# Nanobody edits against a stress-response A/B barrel protein

The target is a stress-response A/B barrel domain-containing protein from Microbotryomycetes.

Target sequence: MSTITHFVAFRYKATTSDAEQHLVGSSFLALQDQCEHPQRGGKYLTVTGGRNNSPEGFAKGFEHAWVVTFASEEDRAYYLDHDPAHLKFKELAGQHIEDLFVFDFEQGVF

Starting nanobody (VHH), numbered sequentially: DVQLVESGGGVVQPGGSLRLSCVASGYTFSRQTFGWYRQAPGKEREKVAHIYGSVGTEYADSAKGRFTISRDESKNTVYLQMNSLRPEDTAAYYCRAFYWDGLRFYWGQGTLVTVSS

This is the structural model for those sequences.
Amino acid sequence: MSTITHFVAFRYKATTSDAEQHLVGSSFLALQDQCEHPQRGGKYLTVTGGRNNSPEGFAKGFEHAWVVTFASEEDRAYYLDHDPAHLKFKELAGQHIEDLFVFDFEQGVF
Amino acid sequence: DVQLVESGGGVVQPGGSLRLSCVASGYTFSRQTFGWYRQAPGKEREKVAHIYGSVGTEYADSAKGRFTISRDESKNTVYLQMNSLRPEDTAAYYCRAFYWDGLRFYWGQGTLVTVSS
């Protein structure tokens, strides 16, 4: 069974400070350690991400992005709907972002 | 759209208890988070308790040990059980929902709690 890639990018409100953007960005990275599976225990996802530094100019105003990797659809569903660390993070992010982009895929599936 | 309706406020003596309810109507998703906030006259609105999912709870220091937030997903209702009430708990209490699918916060109209001897 292939892993699921969950791509997320944020565009922040004009009123969001650099410190607040950094808090959101680092809090998203911290989900790798904070999200625990309720039945298996332990960590069930990985997170990598950062600030856009692409020189091509195609980011469309999105400023931070992350890639989250899940082993299964079941793990993704728990993350999206039930994980209390993720739900708390979404509330923090929701105070500061004006828009987001989300795109999920399995490797090589078109 | 989401509407939040609080109930259960009233006048009680110090040491008494109240249970507040917040019924969410309109559209519901499993990804909602809820909180209770309060605002005393002349003060800023402050967090009392949050609930994330079915078991993730968080409390302000002033509420710890006395207040319990819970939810009943089948009724789309969030509760605040308030025990050992004190005069400083006198405030309007507001339910708040965060709705990820629109990046929207929703507030109820509030329910008044008065704690007086």
């Amino acid at each position: 069974m292939s892993t699921i890639t969950h791509f997320v990018a944020f565009r922040y409100k004009a009123t969001t400070s650099d410190a607040e953007q950094h808090l959101v960005g680092s809090s998203f990275l911290a989900l790798q350690d904070q999200c625990e599976h309720p039945q298996r225990g332990g960590k069930y996802l990985t997170v990598t991400g950062g600030r856009n530094n692409s020189p091509e100019g195609f980011a469309k105003g999105f400023e931070h992005a992350w890639v989250v990797t899940f082993a299964s659809e079941e793990d993704r569903a728990y993350y999206l709907d039930h994980d209390p660390a993720h739900l708390k993070f979404k509330e923090l992010a929701g105070q500061h972002i004006e828009d987001l982009f989300v795109f999920d895929f399995e490797q090589g599936v078109f | 759209d989401v509407q939040l309706v609080e109930s259960g406020g009233g006048v009680v003596q110090p040491g008494g208890s109240l249970r507040l309810s917040c019924v969410a109507s309109g559209y519901t998703f499993s990804r909602q988070t809820f909180g209770w906030y309060r605002q005393a006259p002349g003060k800023e609105r402050e967090k009392v308790a949050h609930i994330y999912g079915s078991v993730g709870t968080e409390y302000a220091d002033s509420a710890k040990g006395r207040f319990t937030i819970s939810r009943d997903e089948s009724k789309n209702t969030v509760y605040l059980q308030m025990n050992s009430l004190r005069p400083e708990d006198t405030a309007a209490y507001y339910c708040r929902a965060f709705y990820w699918d629109g990046l929207r916060f929703y507030w109820g109209q509030g329910t008044l709690v008065t704690v007086s001897s």

All structures and effects on binding described here are computed predictions, not measurements.

## Round 1: R31L

R31L, in CDR1, leaves the modelled interaction about as strong as in the starting design. Binder Arg31 lies against target Asp81 and forms a salt bridge with it, whereas the uncharged leucine finds no lasting partner. Binder Gln32 gains contact with target Leu87, while binder Thr33 loses its hydrogen bond to target Glu91. The salt bridge appears dispensable in this setting, and the starting sequence remains the working design.

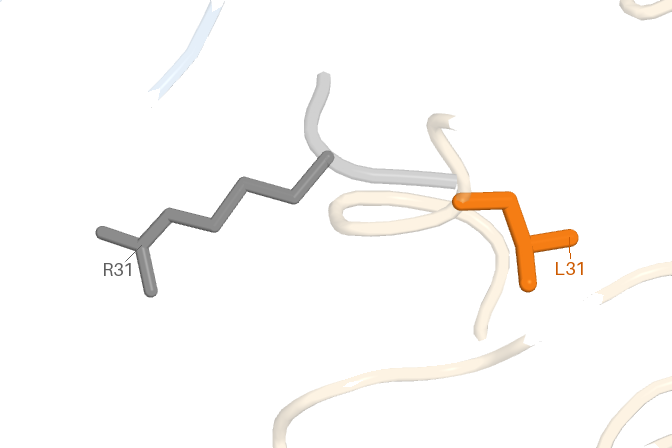
R31L with the old binder laid onto the new pose, the old side chain in gray and the new in orange; target residues, blue in the close-ups, are too distant to appear here. Each close-up shows one of several predicted models, with close polar atoms joined by dashes; the text counts only contacts that most of the models share.

## Round 2: R31K

With R31K, the modelled interaction is essentially unchanged. Lysine preserves the positive charge but only grazes target Asp81, without arginine's salt bridge. This again suggests that the working design depends little on that pairing, and the edit is not kept.

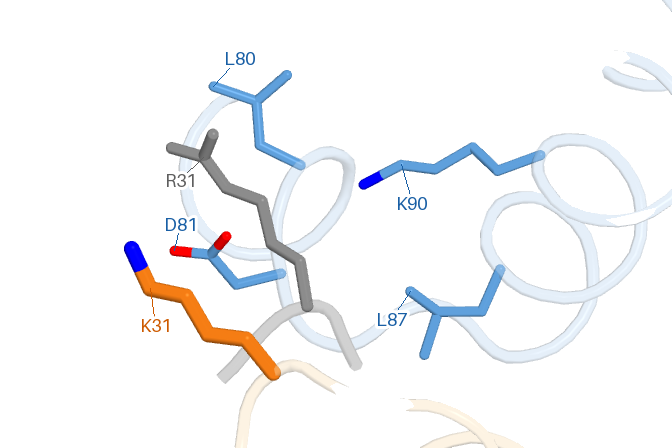
R31K with target Leu80, Asp81, Leu87 and Lys90.

## Round 3: F98Y

The CDR3 edit F98Y weakens the modelled interaction. Binder Phe98 rests on a helical stretch of the target at Lys90, Glu91 and Gly94, and tyrosine loses the Lys90 contact while keeping the others. The added hydroxyl may shift the ring or be costly to bury against this surface. Phe98 stays.

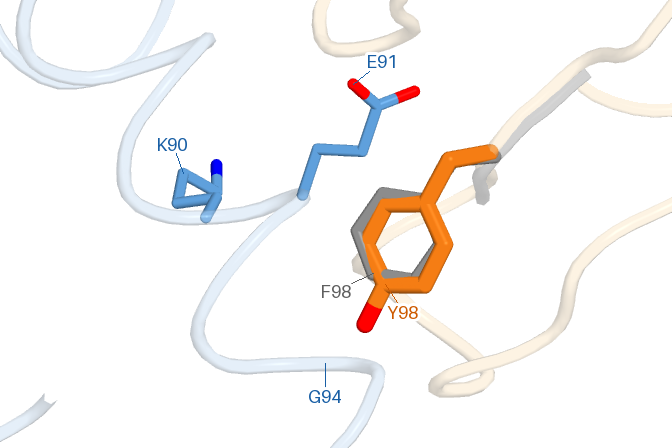
F98Y with target Lys90, Glu91 and Gly94.

## Round 4: Y52P

After Y52P, in CDR2, the modelled interaction is far weaker. Binder Tyr52 covers target Pro84, Leu87 and Lys88 and hydrogen-bonds to Glu91. The proline variant cannot be placed reliably, so its contacts are unknown. Proline removes the broad aromatic face and restricts the backbone, either of which could explain the loss. The edit is discarded.

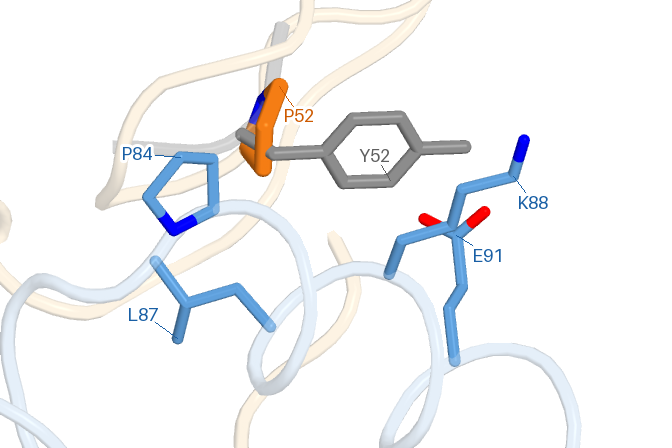
Y52P laid onto the earlier design's pose, with target Pro84, Leu87, Lys88 and Glu91.

## Round 5: G53A

G53A, at the next CDR2 position, gives a weaker modelled interaction. Binder Gly53 only brushes target His82 and Leu87, while alanine settles against target Pro84. In CDR3, however, binder Phe105 loses contact with target Glu91. Even a methyl group here may alter how the nanobody sits, and the working design retains glycine.

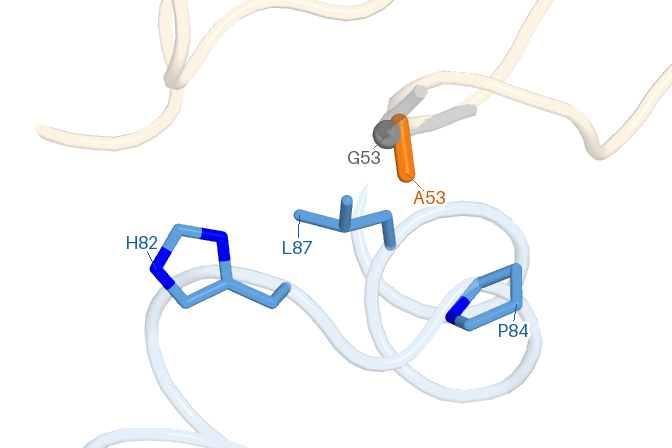
G53A with target His82, Pro84 and Leu87.

## Round 6: S30L

S30L in CDR1 makes no appreciable difference to the modelled interaction. The larger leucine leans on target Asp81, which serine scarcely reaches, and binder Thr33 adds packing against target Glu91. A hydrocarbon side chain probably gains little from meeting a carboxylate. The edit is not carried forward.

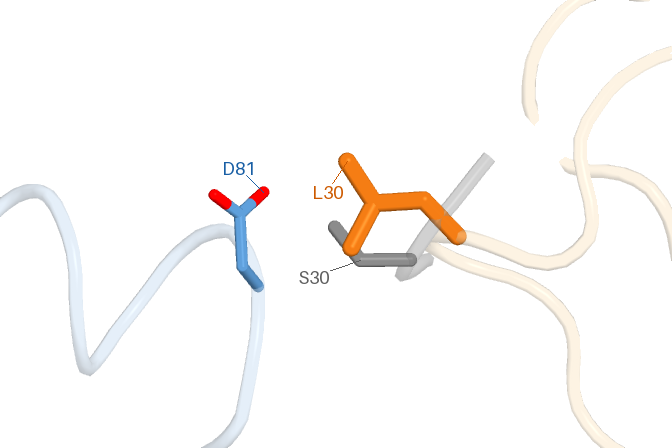
S30L with target Asp81.

## Round 7: D101S

Under D101S, in CDR3, the modelled interaction holds level. Neither aspartate nor serine makes a persistent contact with the target. Simply removing this negative charge seems to offer nothing, so binder Asp101 is retained.

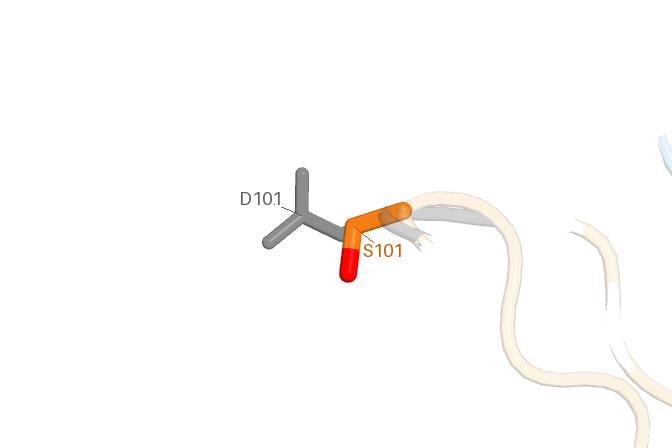
D101S, with no target residue near enough to be drawn.

## Round 8: T28P+R31K+S54E

T28P+R31K+S54E strengthens the modelled interaction and becomes the working design. In CDR2, binder Glu54 forms a hydrogen bond to target His82, where the shorter serine had no regular partner. In CDR1, position 28 stays off the target, and Lys31 gives up arginine's contact and salt bridge with target Asp81. Binder His50 also loses its hydrogen bond to target Glu91.

The new hydrogen bond is a plausible contributor, as is stiffening of CDR1 by proline. Only R31K has been tried alone, with a neutral result, so the gain cannot be assigned to any one edit.

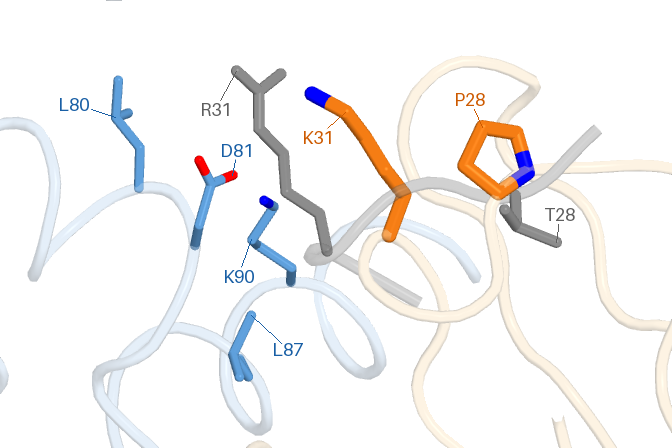
R31K and T28P with target Leu80, Asp81, Leu87 and Lys90.

## Round 9: Y52W

Y52W yields a modelled interaction comparable to that of the new working design. Binder Tyr52 now lies across target Pro84, Leu87, Lys88 and Glu91. Tryptophan covers much the same patch, meeting Glu91 through a hydrogen bond, while binder Glu58 loses its packing against target Lys88. The site appears to accept another large aromatic group without benefiting from the extra bulk. Tyr52 stays.

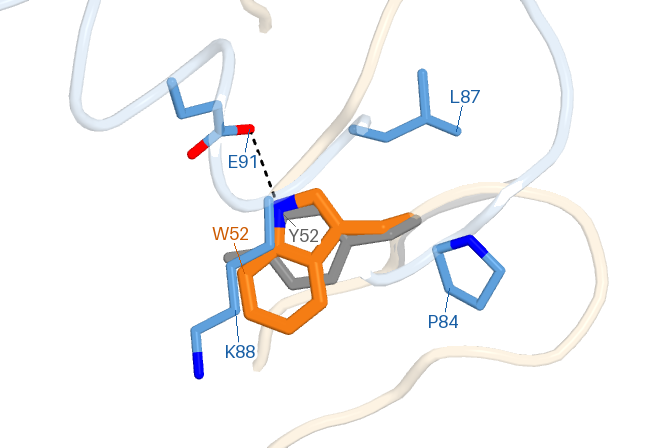
Y52W with target Pro84, Leu87, Lys88 and Glu91.

## Round 10: F98K

With F98K, the modelled interaction gets much weaker. The binder's phenyl ring normally sits over target Lys90, Glu91 and Gly94, and no dependable binding arrangement emerges for the variant. Although lysine could in principle pair with Glu91, a flexible, charged chain is probably a poor substitute for a flat nonpolar ring, especially beside target Lys90. The edit is dropped.

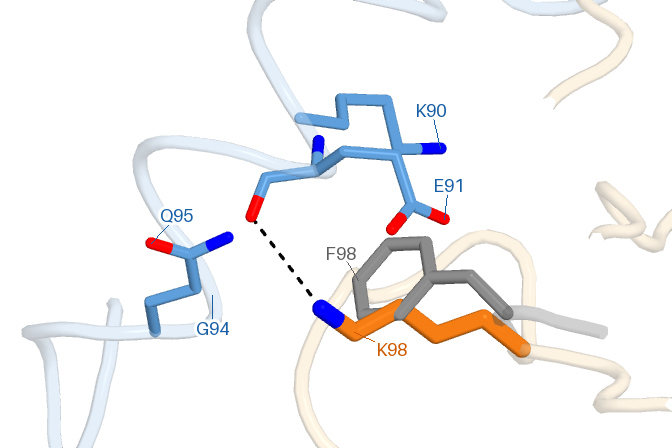
F98K with target Lys90, Glu91, Gly94 and Gln95.

## Round 11: Y52G+G53N+F98G

Y52G+G53N+F98G greatly weakens the modelled interaction, and the nanobody's placement becomes uncertain. The edits strip away the CDR2 and CDR3 rings that cover the target from Pro84 to Gly94, and enlarge binder position 53, where alanine was already unfavorable. Each could plausibly do harm, but their shares cannot be separated. None is kept.

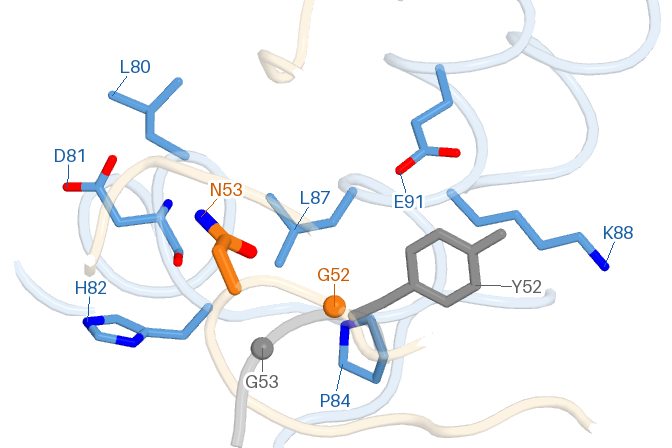
Y52G and G53N laid onto the earlier design's pose, with target residues including His82, Pro84, Leu87, Lys88 and Glu91.

## Round 12: Y52S

Y52S leaves the modelled interaction far weaker, with no trustworthy pose. Serine retains a hydroxyl but is too short to span target Pro84, Leu87, Lys88 and Glu91 as tyrosine does. Given the tolerance of tryptophan and the loss with proline, the large ring is likely what matters at this binder position. The working design keeps Tyr52.

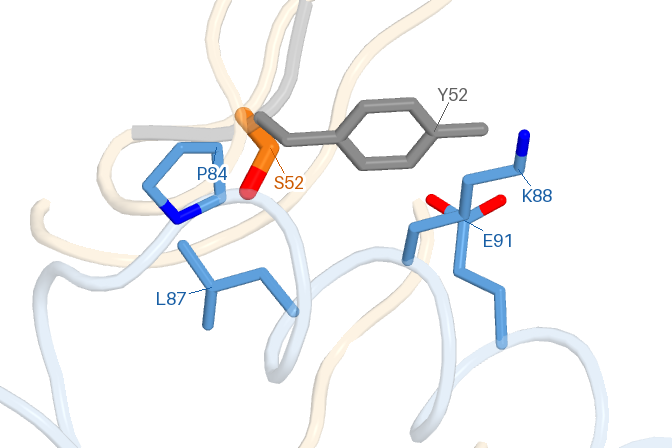
Y52S laid onto the earlier design's pose, with target Pro84, Leu87, Lys88 and Glu91.

## Round 13: T33Y+E58Q+L103N

T33Y+E58Q+L103N, which alters each CDR, makes the modelled interaction much weaker. In the working design, Thr33 touches target Leu87 and hydrogen-bonds to target Glu91, Glu58 forms a salt bridge with target Lys88, and Leu103 rests against target Ile97. The variant has no reliable pose to compare. Crowding at 33, lost charge at 58 and lost hydrophobic contact at 103 are all possible causes, and the combination is set aside.

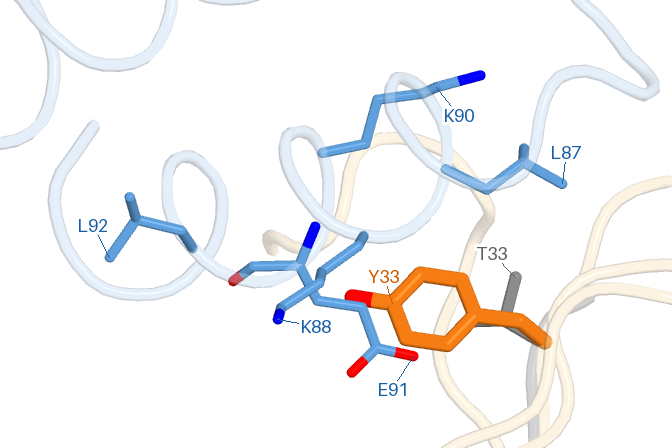
T33Y laid onto the earlier design's pose, with target Leu87, Lys88, Lys90, Glu91 and Leu92.

## Round 14: T33S+W100F+G102R

The modelled interaction with T33S+W100F+G102R is weaker, and the edits are not adopted. Binder Ser33 lacks threonine's hydrogen bond to target Glu91 and only skims target Leu87. In CDR3, Phe100 still meets target Lys90, Ile97 and Leu100, but misses Phe10 and Ala93, which the larger tryptophan reaches. Binder Arg102, like the glycine it replaces, has no stable target contact.

Elsewhere, binder Lys31 gains packing and a salt bridge with target Asp81, and binder Glu54 comes to lie against target His82, while binder Tyr52 loses its packing with target Glu91. The smaller side chains at 33 and 100 may cost more than these gains return, though no edit is isolated.

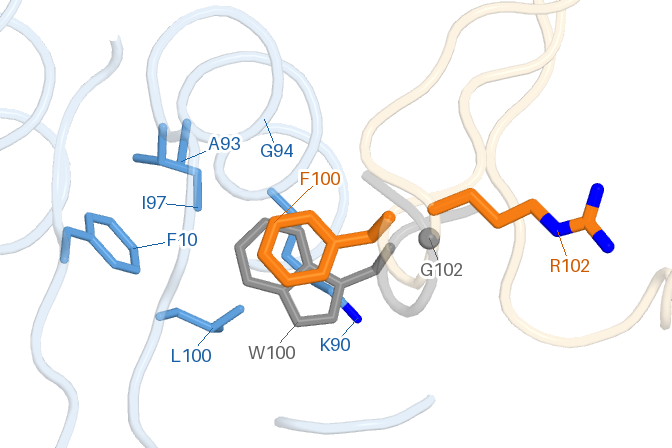
W100F and G102R with target Phe10, Lys90, Ala93, Gly94, Ile97 and Leu100.

## Round 15: D101R

D101R makes the modelled interaction stronger and joins the working design. Like aspartate, arginine at this CDR3 position has no consistent target partner, but over in CDR1 binder Lys31 gains a salt bridge to target Asp81. Since serine was neutral in the starting background, adding positive charge may matter more than removing negative charge. Longer-range attraction to acidic target residues such as Glu98 and Asp99 is one possibility, which the contacts do not establish.

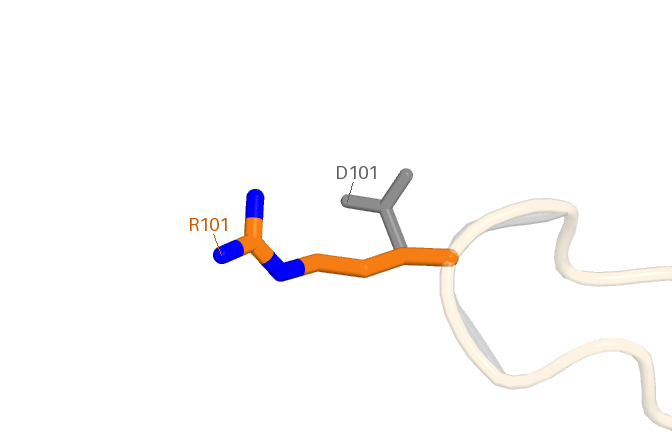
D101R, with no target residue close enough to be shown.

## Round 16: K31R+E54S+W100F

Following K31R+E54S+W100F, the modelled interaction weakens sharply. Binder Arg31 does not maintain lysine's salt bridge to target Asp81, and binder Ser54 loses the hydrogen bond to target His82. Phe100 again falls short of target Phe10 and Ala93, although binder Leu103 picks up a contact with target Glu98. Both variants containing W100F fare worse, which is consistent with a role for tryptophan's reach, but both carry other edits. The working design is unchanged.

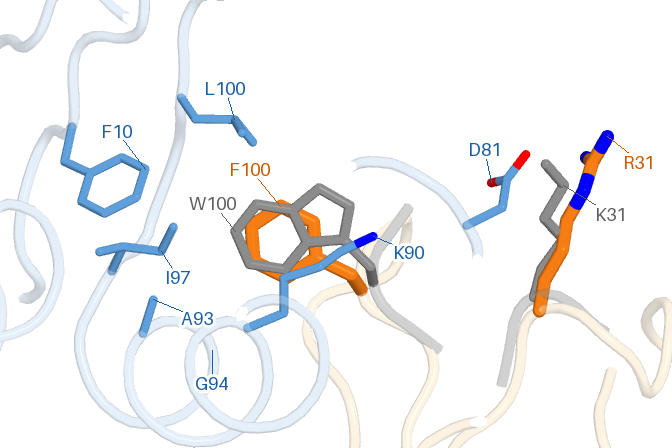
W100F and K31R with target residues including Phe10, Asp81, Lys90, Ala93, Ile97 and Leu100.

## Round 17: K31N

K31N results in a weaker modelled interaction. Neutral asparagine touches target Asp81 but cannot reproduce lysine's salt bridge, and binder Tyr52 trades packing against target Glu91 for a hydrogen bond. Lost charge is not a general explanation, because leucine was tolerated here in the starting design. The salt bridge may count for more in the present background, or asparagine may suit the loop poorly. Lys31 stays.

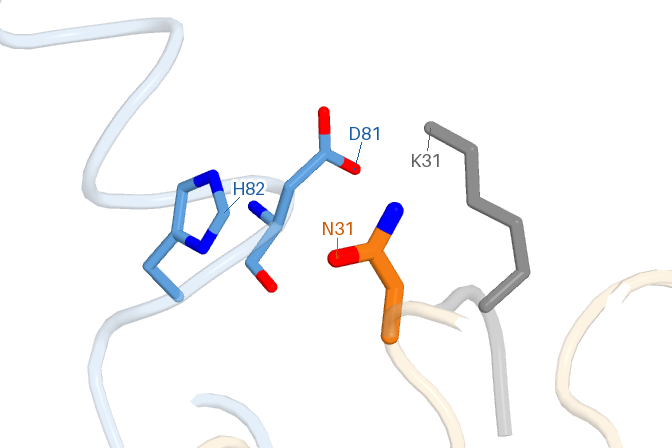
K31N with target Asp81 and His82.

## Round 18: G102A

With G102A, the modelled interaction gets stronger, and the edit is carried forward. Neither residue engages the target steadily, so the contacts do not explain the gain. Alanine may restrict the CDR3 backbone between binder Trp100 and Leu103 in a useful shape. Arginine at this position appeared only alongside other edits and does not test that idea.

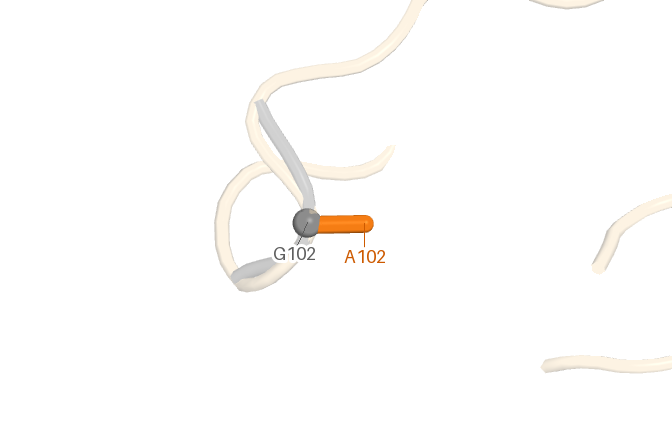
G102A, with no target residue within drawing distance.

## Round 19: Y52H+R96D+F98V

Y52H+R96D+F98V produces a far weaker modelled interaction, without a credible pose. Histidine and valine shrink the binder side chains that cover the target's helical surface. In CDR3, aspartate replaces Arg96, the salt-bridge partner of target Glu91, and could turn attraction into repulsion. Any of these changes may contribute, and none is retained.

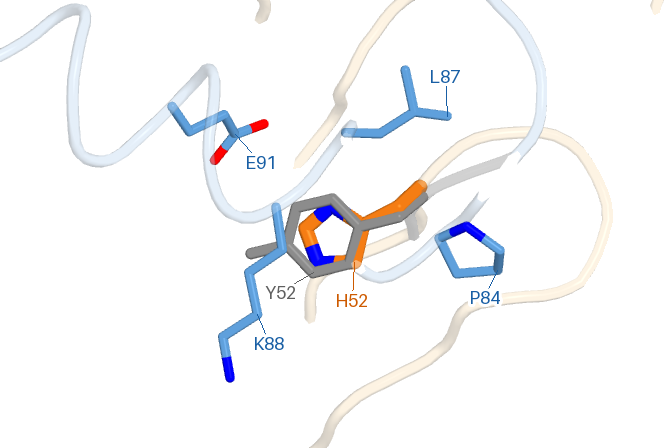
Y52H laid onto the earlier design's pose, with target Pro84, Leu87, Lys88 and Glu91.

## Final design: T28P+R31K+S54E+D101R+G102A

The best design overall combines the edits from rounds 8, 15 and 18. Its modelled interaction is much stronger than that of the starting nanobody, and its interface is predicted with confidence.

Final sequence: DVQLVESGGGVVQPGGSLRLSCVASGYPFSKQTFGWYRQAPGKEREKVAHIYGEVGTEYADSAKGRFTISRDESKNTVYLQMNSLRPEDTAAYYCRAFYWRALRFYWGQGTLVTVSS

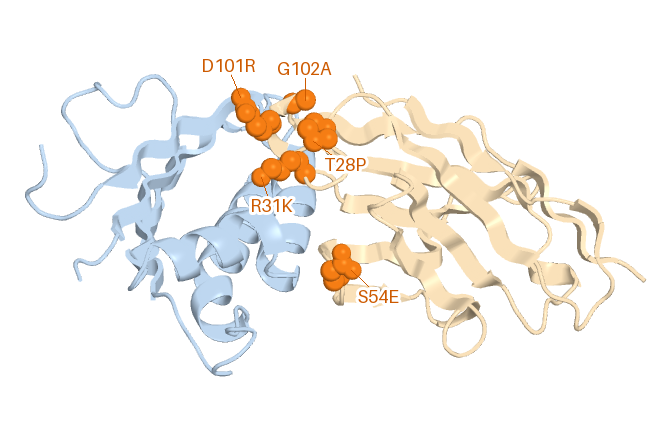
The whole final complex, with the target in pale blue, the binder in pale orange and the side chains that differ from the start as orange spheres.

## What this target wants from a binder

The predictions favor aromatic coverage of the target's helical surface. Binder position 52 suits tyrosine or tryptophan over target Pro84, Leu87 and Lys88, and position 98 suits phenylalanine over target Lys90, Glu91 and Gly94. Binder Trp100 extends this coverage to target Phe10, Ala93, Ile97 and Leu100, although its advantage over phenylalanine is inferred only from combined edits. Binder Leu103 adds hydrophobic contact with target Ile97 and Leu100, and binder Phe105 lies against target Glu91 and Gln95.

The favored design surrounds this core with complementary polar groups: binder Thr33 and Arg96 for target Glu91, binder Glu58 for target Lys88, and binder Lys31 for target Asp81. Only position 31 is varied alone among these, and its importance appears to depend on context. The predicted gains come from outside the aromatic core, through Arg101, Ala102 and the joint introduction of Pro28, Lys31 and Glu54. Of these binder residues, only Lys31 holds a steady target contact in the final model.

The predictions disfavor proline or serine at binder position 52, a hydroxyl-bearing ring or lysine at 98, even alanine in place of Gly53, and asparagine in place of Lys31. Combinations that shrink, enlarge or change the charge of several core contacts at once also fare poorly.